Substitutions in a helical minibinder directed at a Bacillales abasic site processing protein

The target is an abasic site processing protein from Bacillales, or possibly one domain of it. Its site combines an aromatic loop, a helical stretch bearing aliphatic and basic side chains, and a neighbouring surface of strands and loops.

Target sequence: MCHSIAILADVHEVMKQFRVDRLLSYSSNRYEVRPTESVSAVMINRKGERILDEFRWGLMPFWAKEAVCGDRNSIFSNIVFDRIVKKQRCVIPCSGFYVGVTEGKETEWIRFKMRSGTFGIAGLYDIWKAPSGEEELRTCMMLMTESNSVVSPYHASMPAILDEEQMEKWLHPEQKDSRQLRSYLQPIDELRMVANVLSSPSEKLEMGADVSIFV

Starting binder, 70 residues: NKIIREIFRILYEFMRSLGELLEIIAEEMAANANDEEEEEEVDEEIDEMIERFKSPEFELYLAEERWESQ

Folding the sequences together gives this model.
């Protein structure tokens, strides 16, 4: 399970890349976003509009297994998630994700990024509205798949990163076939990724320790 | 204290079990719908039931969050 993510793209870049129709909320310049904190997510409303909003990282209907990161195999084999998978899919815009590797007292942080820049992670969401209508709780989970050869030396699973075509299919409101939905959650091509070793997710970014190479 | 946290944990697990049962029942009801119009009507009824059930889950979450922040 990945430790944290980075959200560094400005709002206009995200709205363009993810073809967002309506912006409700977005926060940038966040080098280390952890579980229980807000992440950004793109979802489709009933009118077919792409909505960008903020969700607590950690899905929270009680009957769903509490999940910061849900593995593809476990999510698609559990009937409890069937309605959520069919109706409440999202894409989480991300600038990088982190894996910590602990050796004794020291933790090495590896940051993974796409060479192309900002990418989207497949997710599931849920929205509660209080009976009064005055309060709302928005939560989401990140979906995980098998690690590619860049990530596998450090962790057995990685975020299910979607390219533009897969994002269109993942978000399509009429897609309800679980086998097809599961099939979109593949490890992204490792040639599209870079990995950098950091002393902490935030400390070395500004010192040039994390150099992106775009293709 | 530990006793209060244990009570909240038990309540969450009980609500979780009920929610899992509700989702299983909801999937069975949707699977037994005879056509697309009936399926849509059943889905709307199920979604309404799920939303009403989630209100106690939300209140439990808020109660635990306030307790944890002490």
């Amino acid at each position: 399970m990945c430790h944290s993510i980075a959200i560094l793209a400005d709002v206009h870049e995200v709205m363009k890349q993810f073809r967002v129709d309506r912006l409700l909320s977005y926060s940038s310049n966040r080098y280390e976003v952890r579980p229980t904190e807000s992440v950004s997510a793109v979802m489709i409303n009933r009118k077919g509009e792409r909505i960008l909003d903020e969700f607590r990282w950690g899905l929270m209907p009680f009957w769903a297994k509490e999940a910061v990161c849900g593995d593809r195999n476990s999510i698609f084999s559990n009937i409890v998630f069937d309605r959520i998978v069919k109706k409440q899919r999202c894409v989480i815009p991300c600038s990088g994700f982190y894996v910590g590797v602990t050796e004794g007292k020291e933790t090495e942080w590896i940051r993974f990024k796409m060479r192309s820049g900002t990418f989207g992670i497949a997710g599931l969401y849920d929205i509660w509205k209080a009976p009064s209508g005055e309060e709302e709780l928005r939560t989401c989970m990140m979906l995980m798949t098998e690690s590619n050869s860049v990530v596998s030396p450090y962790h057995a699973s990685m975020p299910a990163i979607l390219d533009e075509e897969q994002m269109e299919k993942w978000l399509h409101p009429e897609q309800k076939d679980s086998r097809q939905l599961r099939s979109y959650l593949q490890p992204i091509d490792e040639l599209r990724m870079v990995a950098n070793v950091l002393s902490s997710p935030s400390e070395k970014l500004e010192m040039g320790a994390d150099v992106s190479i775009f293709v | 204290n530990k006793i209060i946290r244990e009570i909240f944990r038990i309540l969450y697990e009980f609500m979780r079990s009920l929610g899992e049962l509700l989702e299983i029942i909801a999937e069975e009801m949707a699977a037994n719908a005879n056509d697309e119009e009936e399926e849509e009507e059943v889905d709307e009824e199920i979604d309404e039931m799920i939303e009403r059930f989630k209100s106690p889950e939300f209140e439990l979450y808020l109660a635990e969050e306030r307790w944890e922040s002490q």

All structures and binding changes described here come from computational assessment of predicted interfaces, not from measurement.

In the starting model, the binder's first helix lies against target Phe62, Trp63, Ile79 and Val80. Its second helix runs from target Arg83 and Lys87, past Trp63, to the surface around target Trp128 and Leu137. Every substitution is in the binder, and each design is built on and compared with the incumbent, the best design up to that point.

The first design, Tyr12Ile, is predicted to bind more loosely than the incumbent. Binder Tyr12, on the first helix, has no persistent contact with the target in the starting model, yet with isoleucine there the complex cannot be modelled reliably. The contacts do not explain the loss, and tyrosine stays.

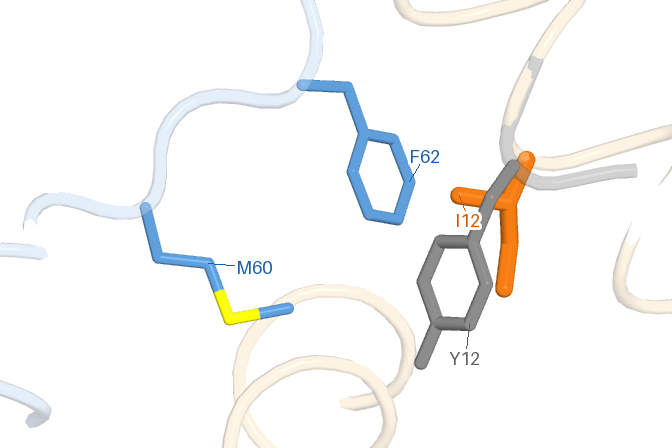
Tyr12Ile is overlaid on the earlier pose near target Met60 and Phe62, with the old side chain in gray, the new one in orange and target residues in blue. In every panel, a dashed line is a polar contact in that particular model; only those that persist from model to model count as bonds in the text.

The binder carrying Asp47Met and Lys54Tyr is predicted to underperform the incumbent by a wide margin. On the second helix, binder Asp47 forms salt bridges with target Arg83 and Lys87, while binder Lys54 pairs with target Asp126 and rests against Trp128. Neutral replacements cannot keep these charge pairings, which may be why no dependable binding arrangement emerges. This design cannot apportion the loss between the substitutions, and neither is kept.

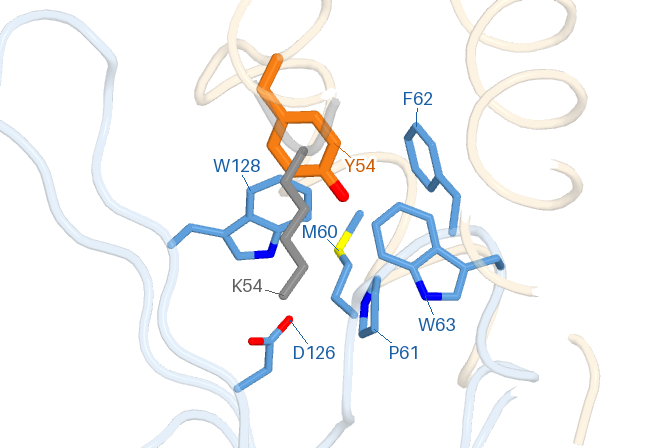
Lys54Tyr is overlaid on the earlier pose among target residues including Trp63, Asp126 and Trp128.

In the Glu27Asp design, the modelled interaction with the target is weakened. Binder Glu27, on the first helix, lies against target Ile79 and close to the like charge of target Asp82. Aspartate keeps that charge with one less methylene group, so it may give up packing without relieving the repulsion. The variant's placement is too uncertain to confirm this, and Glu27 remains.

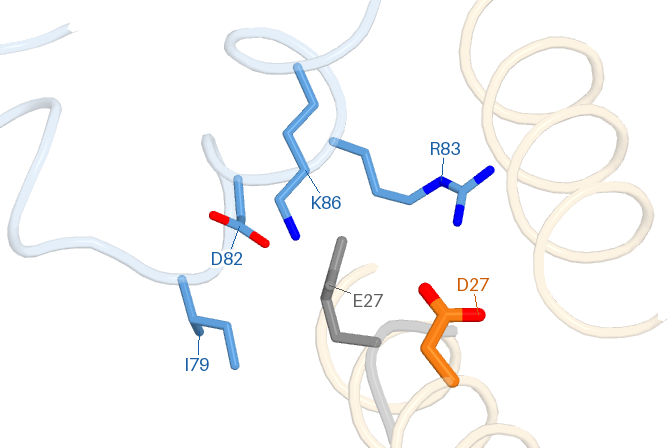
Glu27Asp is superimposed on the earlier pose beside target Ile79, Asp82, Arg83 and Lys86.

Asp47Thr is expected to make binding far looser than the incumbent's. Threonine is small and polar but lacks the charge that pairs binder Asp47 with target Arg83 and Lys87, and the binder is left without a well-defined position on the target. Together with the earlier design containing Asp47Met, this suggests that the basic patch needs a carboxylate at this position. The aspartate is retained.

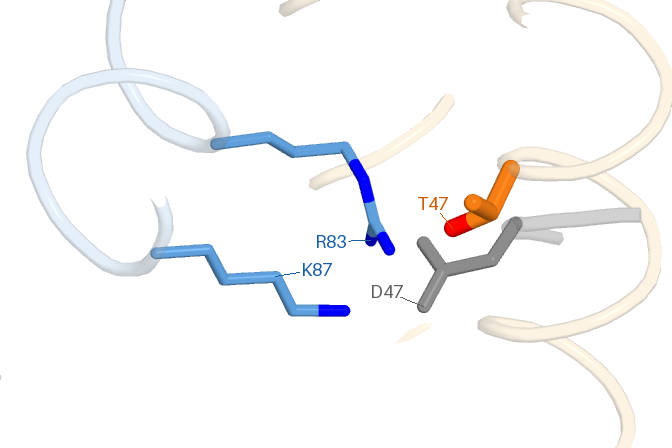
Asp47Thr is overlaid on the earlier pose next to target Arg83 and Lys87.

The binder carrying Glu51Arg falls far short of the incumbent in computed binding. Binder Glu51, on the second helix, has no consistent partner on the target, and the arginine variant yields no trustworthy complex, so direct contacts offer no explanation. Reversing a charge on a helix that faces basic target residues could be unfavourable at longer range, but that is conjecture. The substitution is dropped.

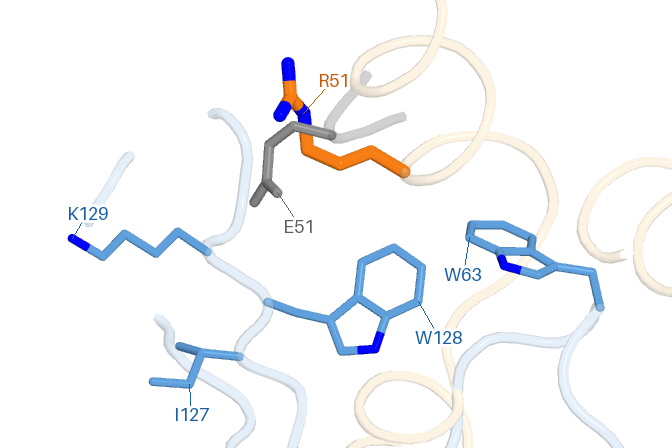
Glu51Arg is superimposed on the earlier pose with target Trp63, Ile127, Trp128 and Lys129.

In the design combining Arg16Phe and Glu20Ile, the predicted interaction is preserved at about the same strength. On the first helix, binder Arg16 leans on target Trp63, whereas phenylalanine finds no lasting contact. Binder Ile20 meets target Val80 as the glutamate does. The added hydrophobic surface thus reaches no new partner, although opposing effects could also be cancelling. The incumbent stands.

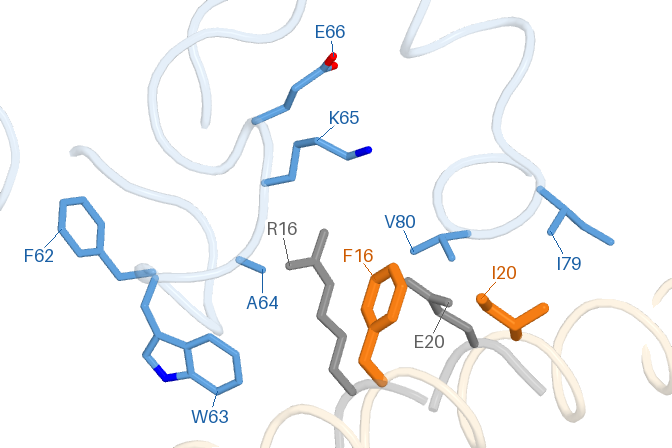
Arg16Phe and Glu20Ile appear with target Phe62 through Glu66, Ile79 and Val80.

Glu57Met is predicted to bind more tightly than the incumbent. Binder Glu57, on the second helix, lies against target Pro61, Phe62 and Trp128 and hydrogen bonds to the Phe62 backbone. Methionine gives up that bond and settles among target Phe62, Trp63 and Trp128. A flexible, nonpolar thioether probably suits this aromatic cluster better than a carboxylate, which is costly to remove from water. Elsewhere, binder Glu23 and Ala26 come into contact with target Asn78 and Ile79, respectively, binder Ile50 exchanges target Arg83 for Val80, and binder Arg16 leaves target Trp63. This design becomes the incumbent.

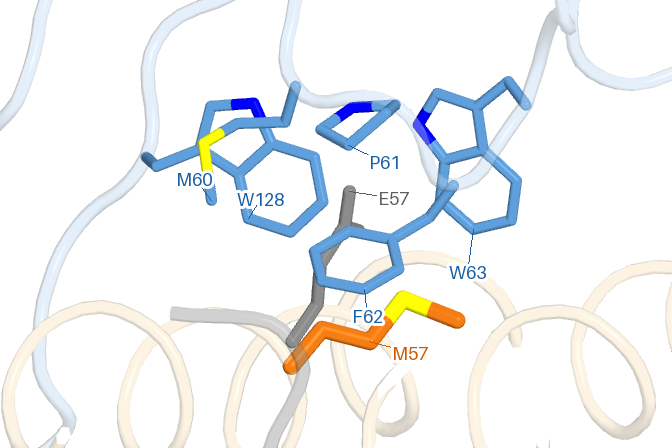
Glu57Met appears among target Met60, Pro61, Phe62, Trp63 and Trp128.

The binder carrying Gly19Phe roughly matches the incumbent in predicted binding. Binder Gly19, on the first helix, only grazes target Trp63, and the phenylalanine reaches target Val80. Meanwhile binder Met15 parts from target Phe62, and binder Leu22 and Ile50 part from target Trp63. The large ring seems to gain its contact at the expense of its neighbours, and it is not adopted.

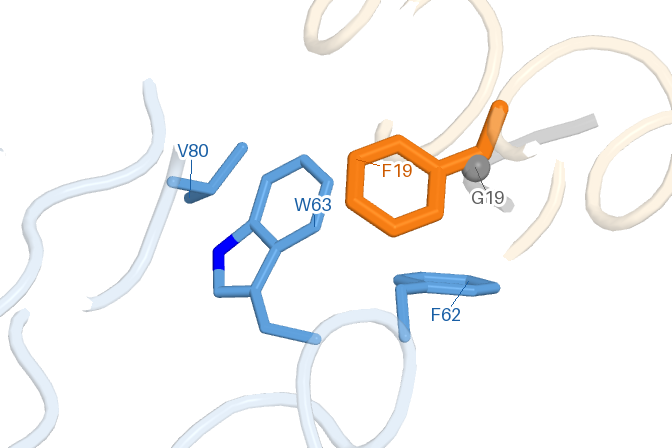
Gly19Phe is shown with target Phe62, Trp63 and Val80.

In the design with Ile50Val and Leu62Asn, both on the second helix, the computed interaction is weakened. Binder Ile50 spans target Trp63 and Val80, whereas the shorter valine touches target Phe62 instead. Binder Leu62 rests against target Glu135, and asparagine turns that contact into a hydrogen bond. Target Phe62 also gains binder Phe53 and Lys54 as partners while losing Tyr12 and Met15, and binder Glu23 leaves target Asn78. Poorer filling of the space beside target Trp63 is a plausible cause, but neither substitution is tested alone. Both are discarded.

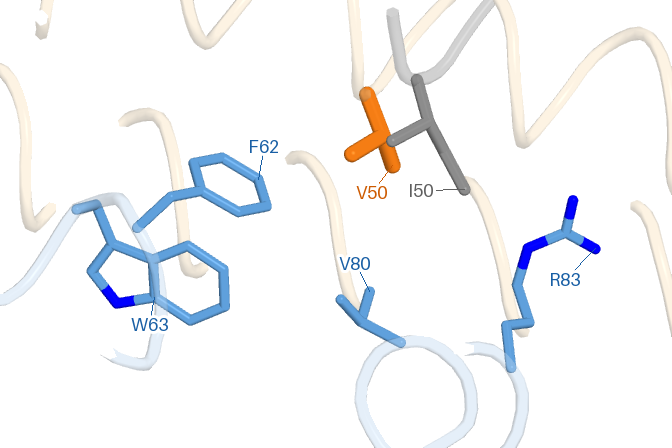
Ile50Val is shown beside target Phe62, Trp63, Val80 and Arg83.

Asp43Ser is probably indistinguishable from the incumbent in modelled affinity. In the incumbent, binder Asp43 on the second helix forms salt bridges with target Arg83 and Lys87, along with a backbone hydrogen bond to Arg83. Serine keeps the backbone bond and adds its own hydrogen bond to the same arginine. Charge therefore appears more dispensable here than at binder position 47, one turn along the helix. With no clear gain, Asp43 stays.

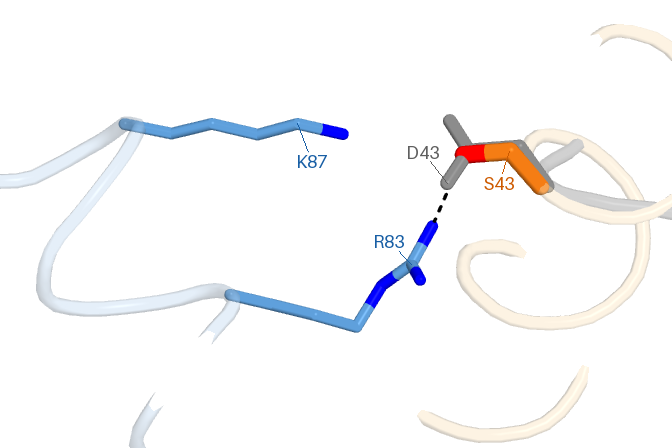
Asp43Ser appears next to target Arg83 and Lys87.

The binder carrying Met57Ile and Phe58Trp is predicted to underperform the incumbent. Isoleucine retains the methionine's aromatic partners. Binder Phe58 lies across target Trp128, Lys129, Ala130, Glu135, Glu136 and Leu137, but the larger tryptophan no longer meets Trp128 or Glu136. The binder shifts, bringing its Tyr61 against target Pro61 while drawing its Tyr12 away from target Phe62 and its Leu22 and Ile50 away from target Trp63. Branching at position 57, bulk at position 58 or both may spoil the fit, and the pair is rejected.

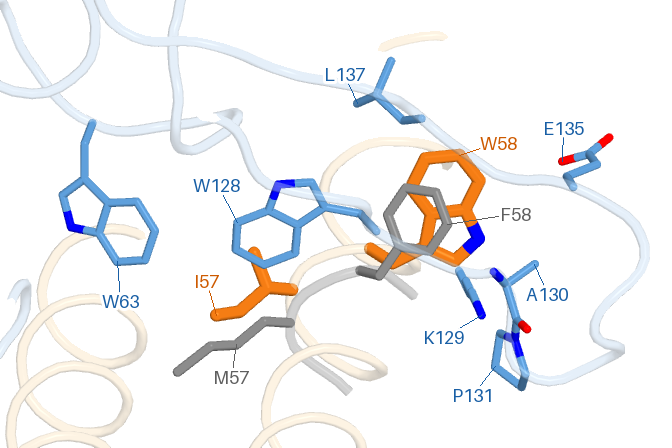
Met57Ile and Phe58Trp are shown with target residues including Trp63, Trp128, Ala130, Glu135 and Leu137.

In the Leu22Lys design, the predicted interaction is greatly weakened. Binder Leu22, on the first helix, sits against target Trp63, whereas lysine makes no sustained contact. The binder moves, so that its Tyr12 meets target Val80 and its Asp47 and Glu51 make new contacts with target Arg83. Binder Tyr12 and Met15 lose target Phe62, and binder Glu23 loses target Asn78. A charge in this nonpolar setting probably disturbs how the whole helix is seated. Leucine is kept.

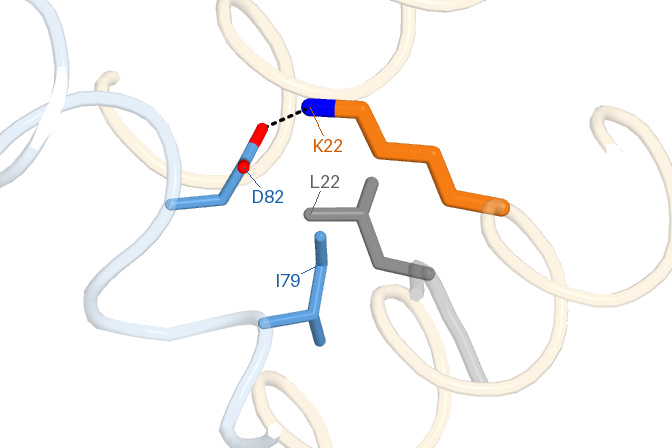
Leu22Lys is shown near target Ile79 and Asp82, with the old binder overlaid on the new pose.

Ile46Gln is expected to bind far more loosely than the incumbent. Binder Ile46, on the second helix, lies along target Arg83, and glutamine keeps this contact while adding a hydrogen bond. The losses appear on the first helix, where binder Met15 and Leu22 separate from target Phe62 and Trp63, and binder Glu23 moves from target Asn78 to Ile79. The isoleucine may support the packing of both helices on the site in a way that an added hydrogen bond cannot replace. It remains in place.

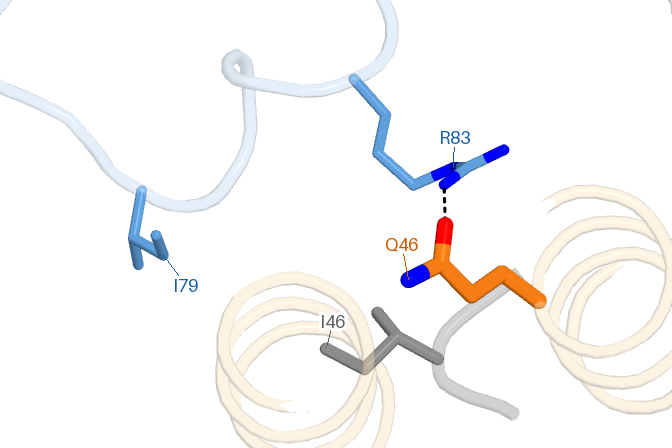
Ile46Gln appears with target Ile79 and Arg83.

The binder carrying Ser55Ile outperforms the incumbent in predicted binding. Binder Ser55, on the second helix, scarcely reaches target Pro131, while isoleucine rests against the proline ring. Covering this nonpolar loop surface is the likely benefit. Binder Arg16 also gains contact with target Ala64, although binder Leu22 loses target Trp63 and binder Glu59 loses target Pro131. Ser55Ile joins Glu57Met in the incumbent.

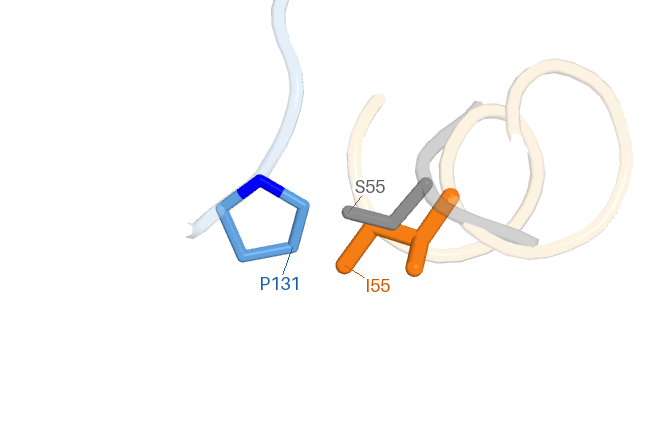
Ser55Ile is shown beside target Pro131.

In the design combining Glu23Ile and Ala26Leu, the modelled interaction is strengthened. On the first helix, binder Ile23 keeps the glutamate's contact with target Asn78 and extends to Val80, while binder Leu26 presents a larger side chain than alanine to target Ile79. Binder Leu22 regains target Trp63, and binder Glu27 hydrogen bonds to the backbone of target Ile79. In exchange, binder Arg16 withdraws from target Phe62 and Ala64, and binder Asp43 loses its salt bridge to target Lys87. Better coverage of the target's aliphatic patch probably underlies the gain, though it cannot be assigned to either substitution alone. Both are carried forward.

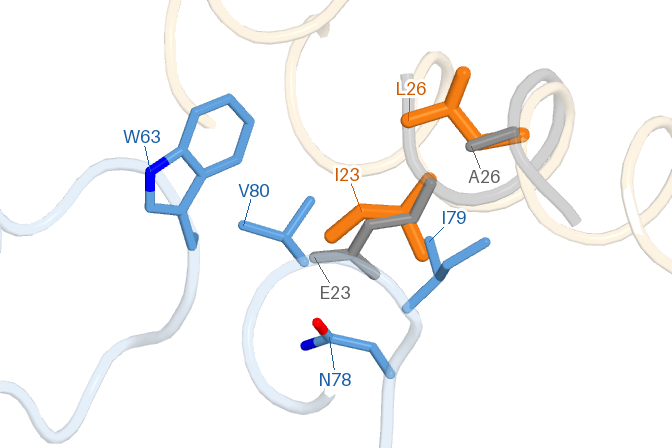
Glu23Ile and Ala26Leu appear with target Trp63, Asn78, Ile79 and Val80.

The best design overall carries Glu23Ile, Ala26Leu, Ser55Ile and Glu57Met. It is predicted to bind far better than the starting design, and its interface is modelled with confidence.

Final binder: NKIIREIFRILYEFMRSLGELLIIILEEMAANANDEEEEEEVDEEIDEMIERFKIPMFELYLAEERWESQ

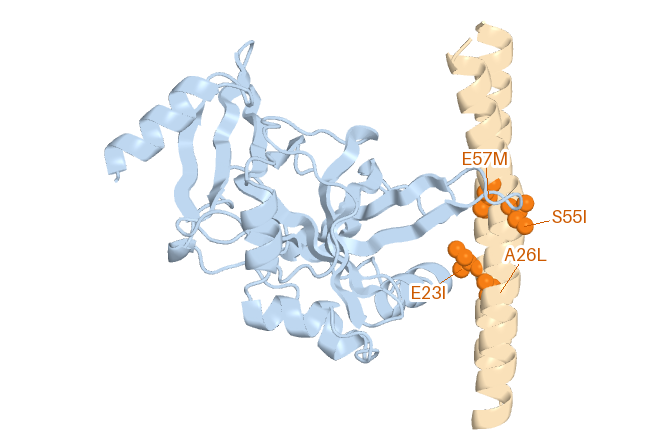
The final complex is shown with the target in pale blue, the binder in pale orange and the side chains that differ from the start as orange spheres.

Against this target, the predictions favour a well-fitted nonpolar face with selected charge pairs alongside it. The aromatic cluster of target Phe62, Trp63 and Trp128 prefers methionine to glutamate at binder position 57, with binder Leu22 and Ile50 against Trp63 and binder Tyr12 and Met15 against Phe62. Aliphatic side chains at binder positions 23 and 26, taken together, suit target Ile79 and Val80. Isoleucine suits binder position 46, beside target Ile79 and Arg83, and binder position 55, beside target Pro131, while binder Phe58 covers the surface between target Trp128 and Leu137. Among polar contacts, the clearest preference is for aspartate at binder position 47, facing target Arg83 and Lys87, whereas position 43 tolerates serine. Binder Lys54 retains its pairing with target Asp126, though its contribution is not isolated.

The predictions disfavour lysine at binder position 22, glutamine at 46, loss of the charge at 47 and shortening of Glu27. They also count against Tyr12Ile and Glu51Arg, so a residue with no evident contact is not necessarily free to change. Ile50Val with Leu62Asn, and Met57Ile with Phe58Trp, are disfavoured as pairs. None of the designs that add aromatic bulk improves predicted binding; the gains come with methionine and aliphatic side chains placed against nonpolar target surface already within reach.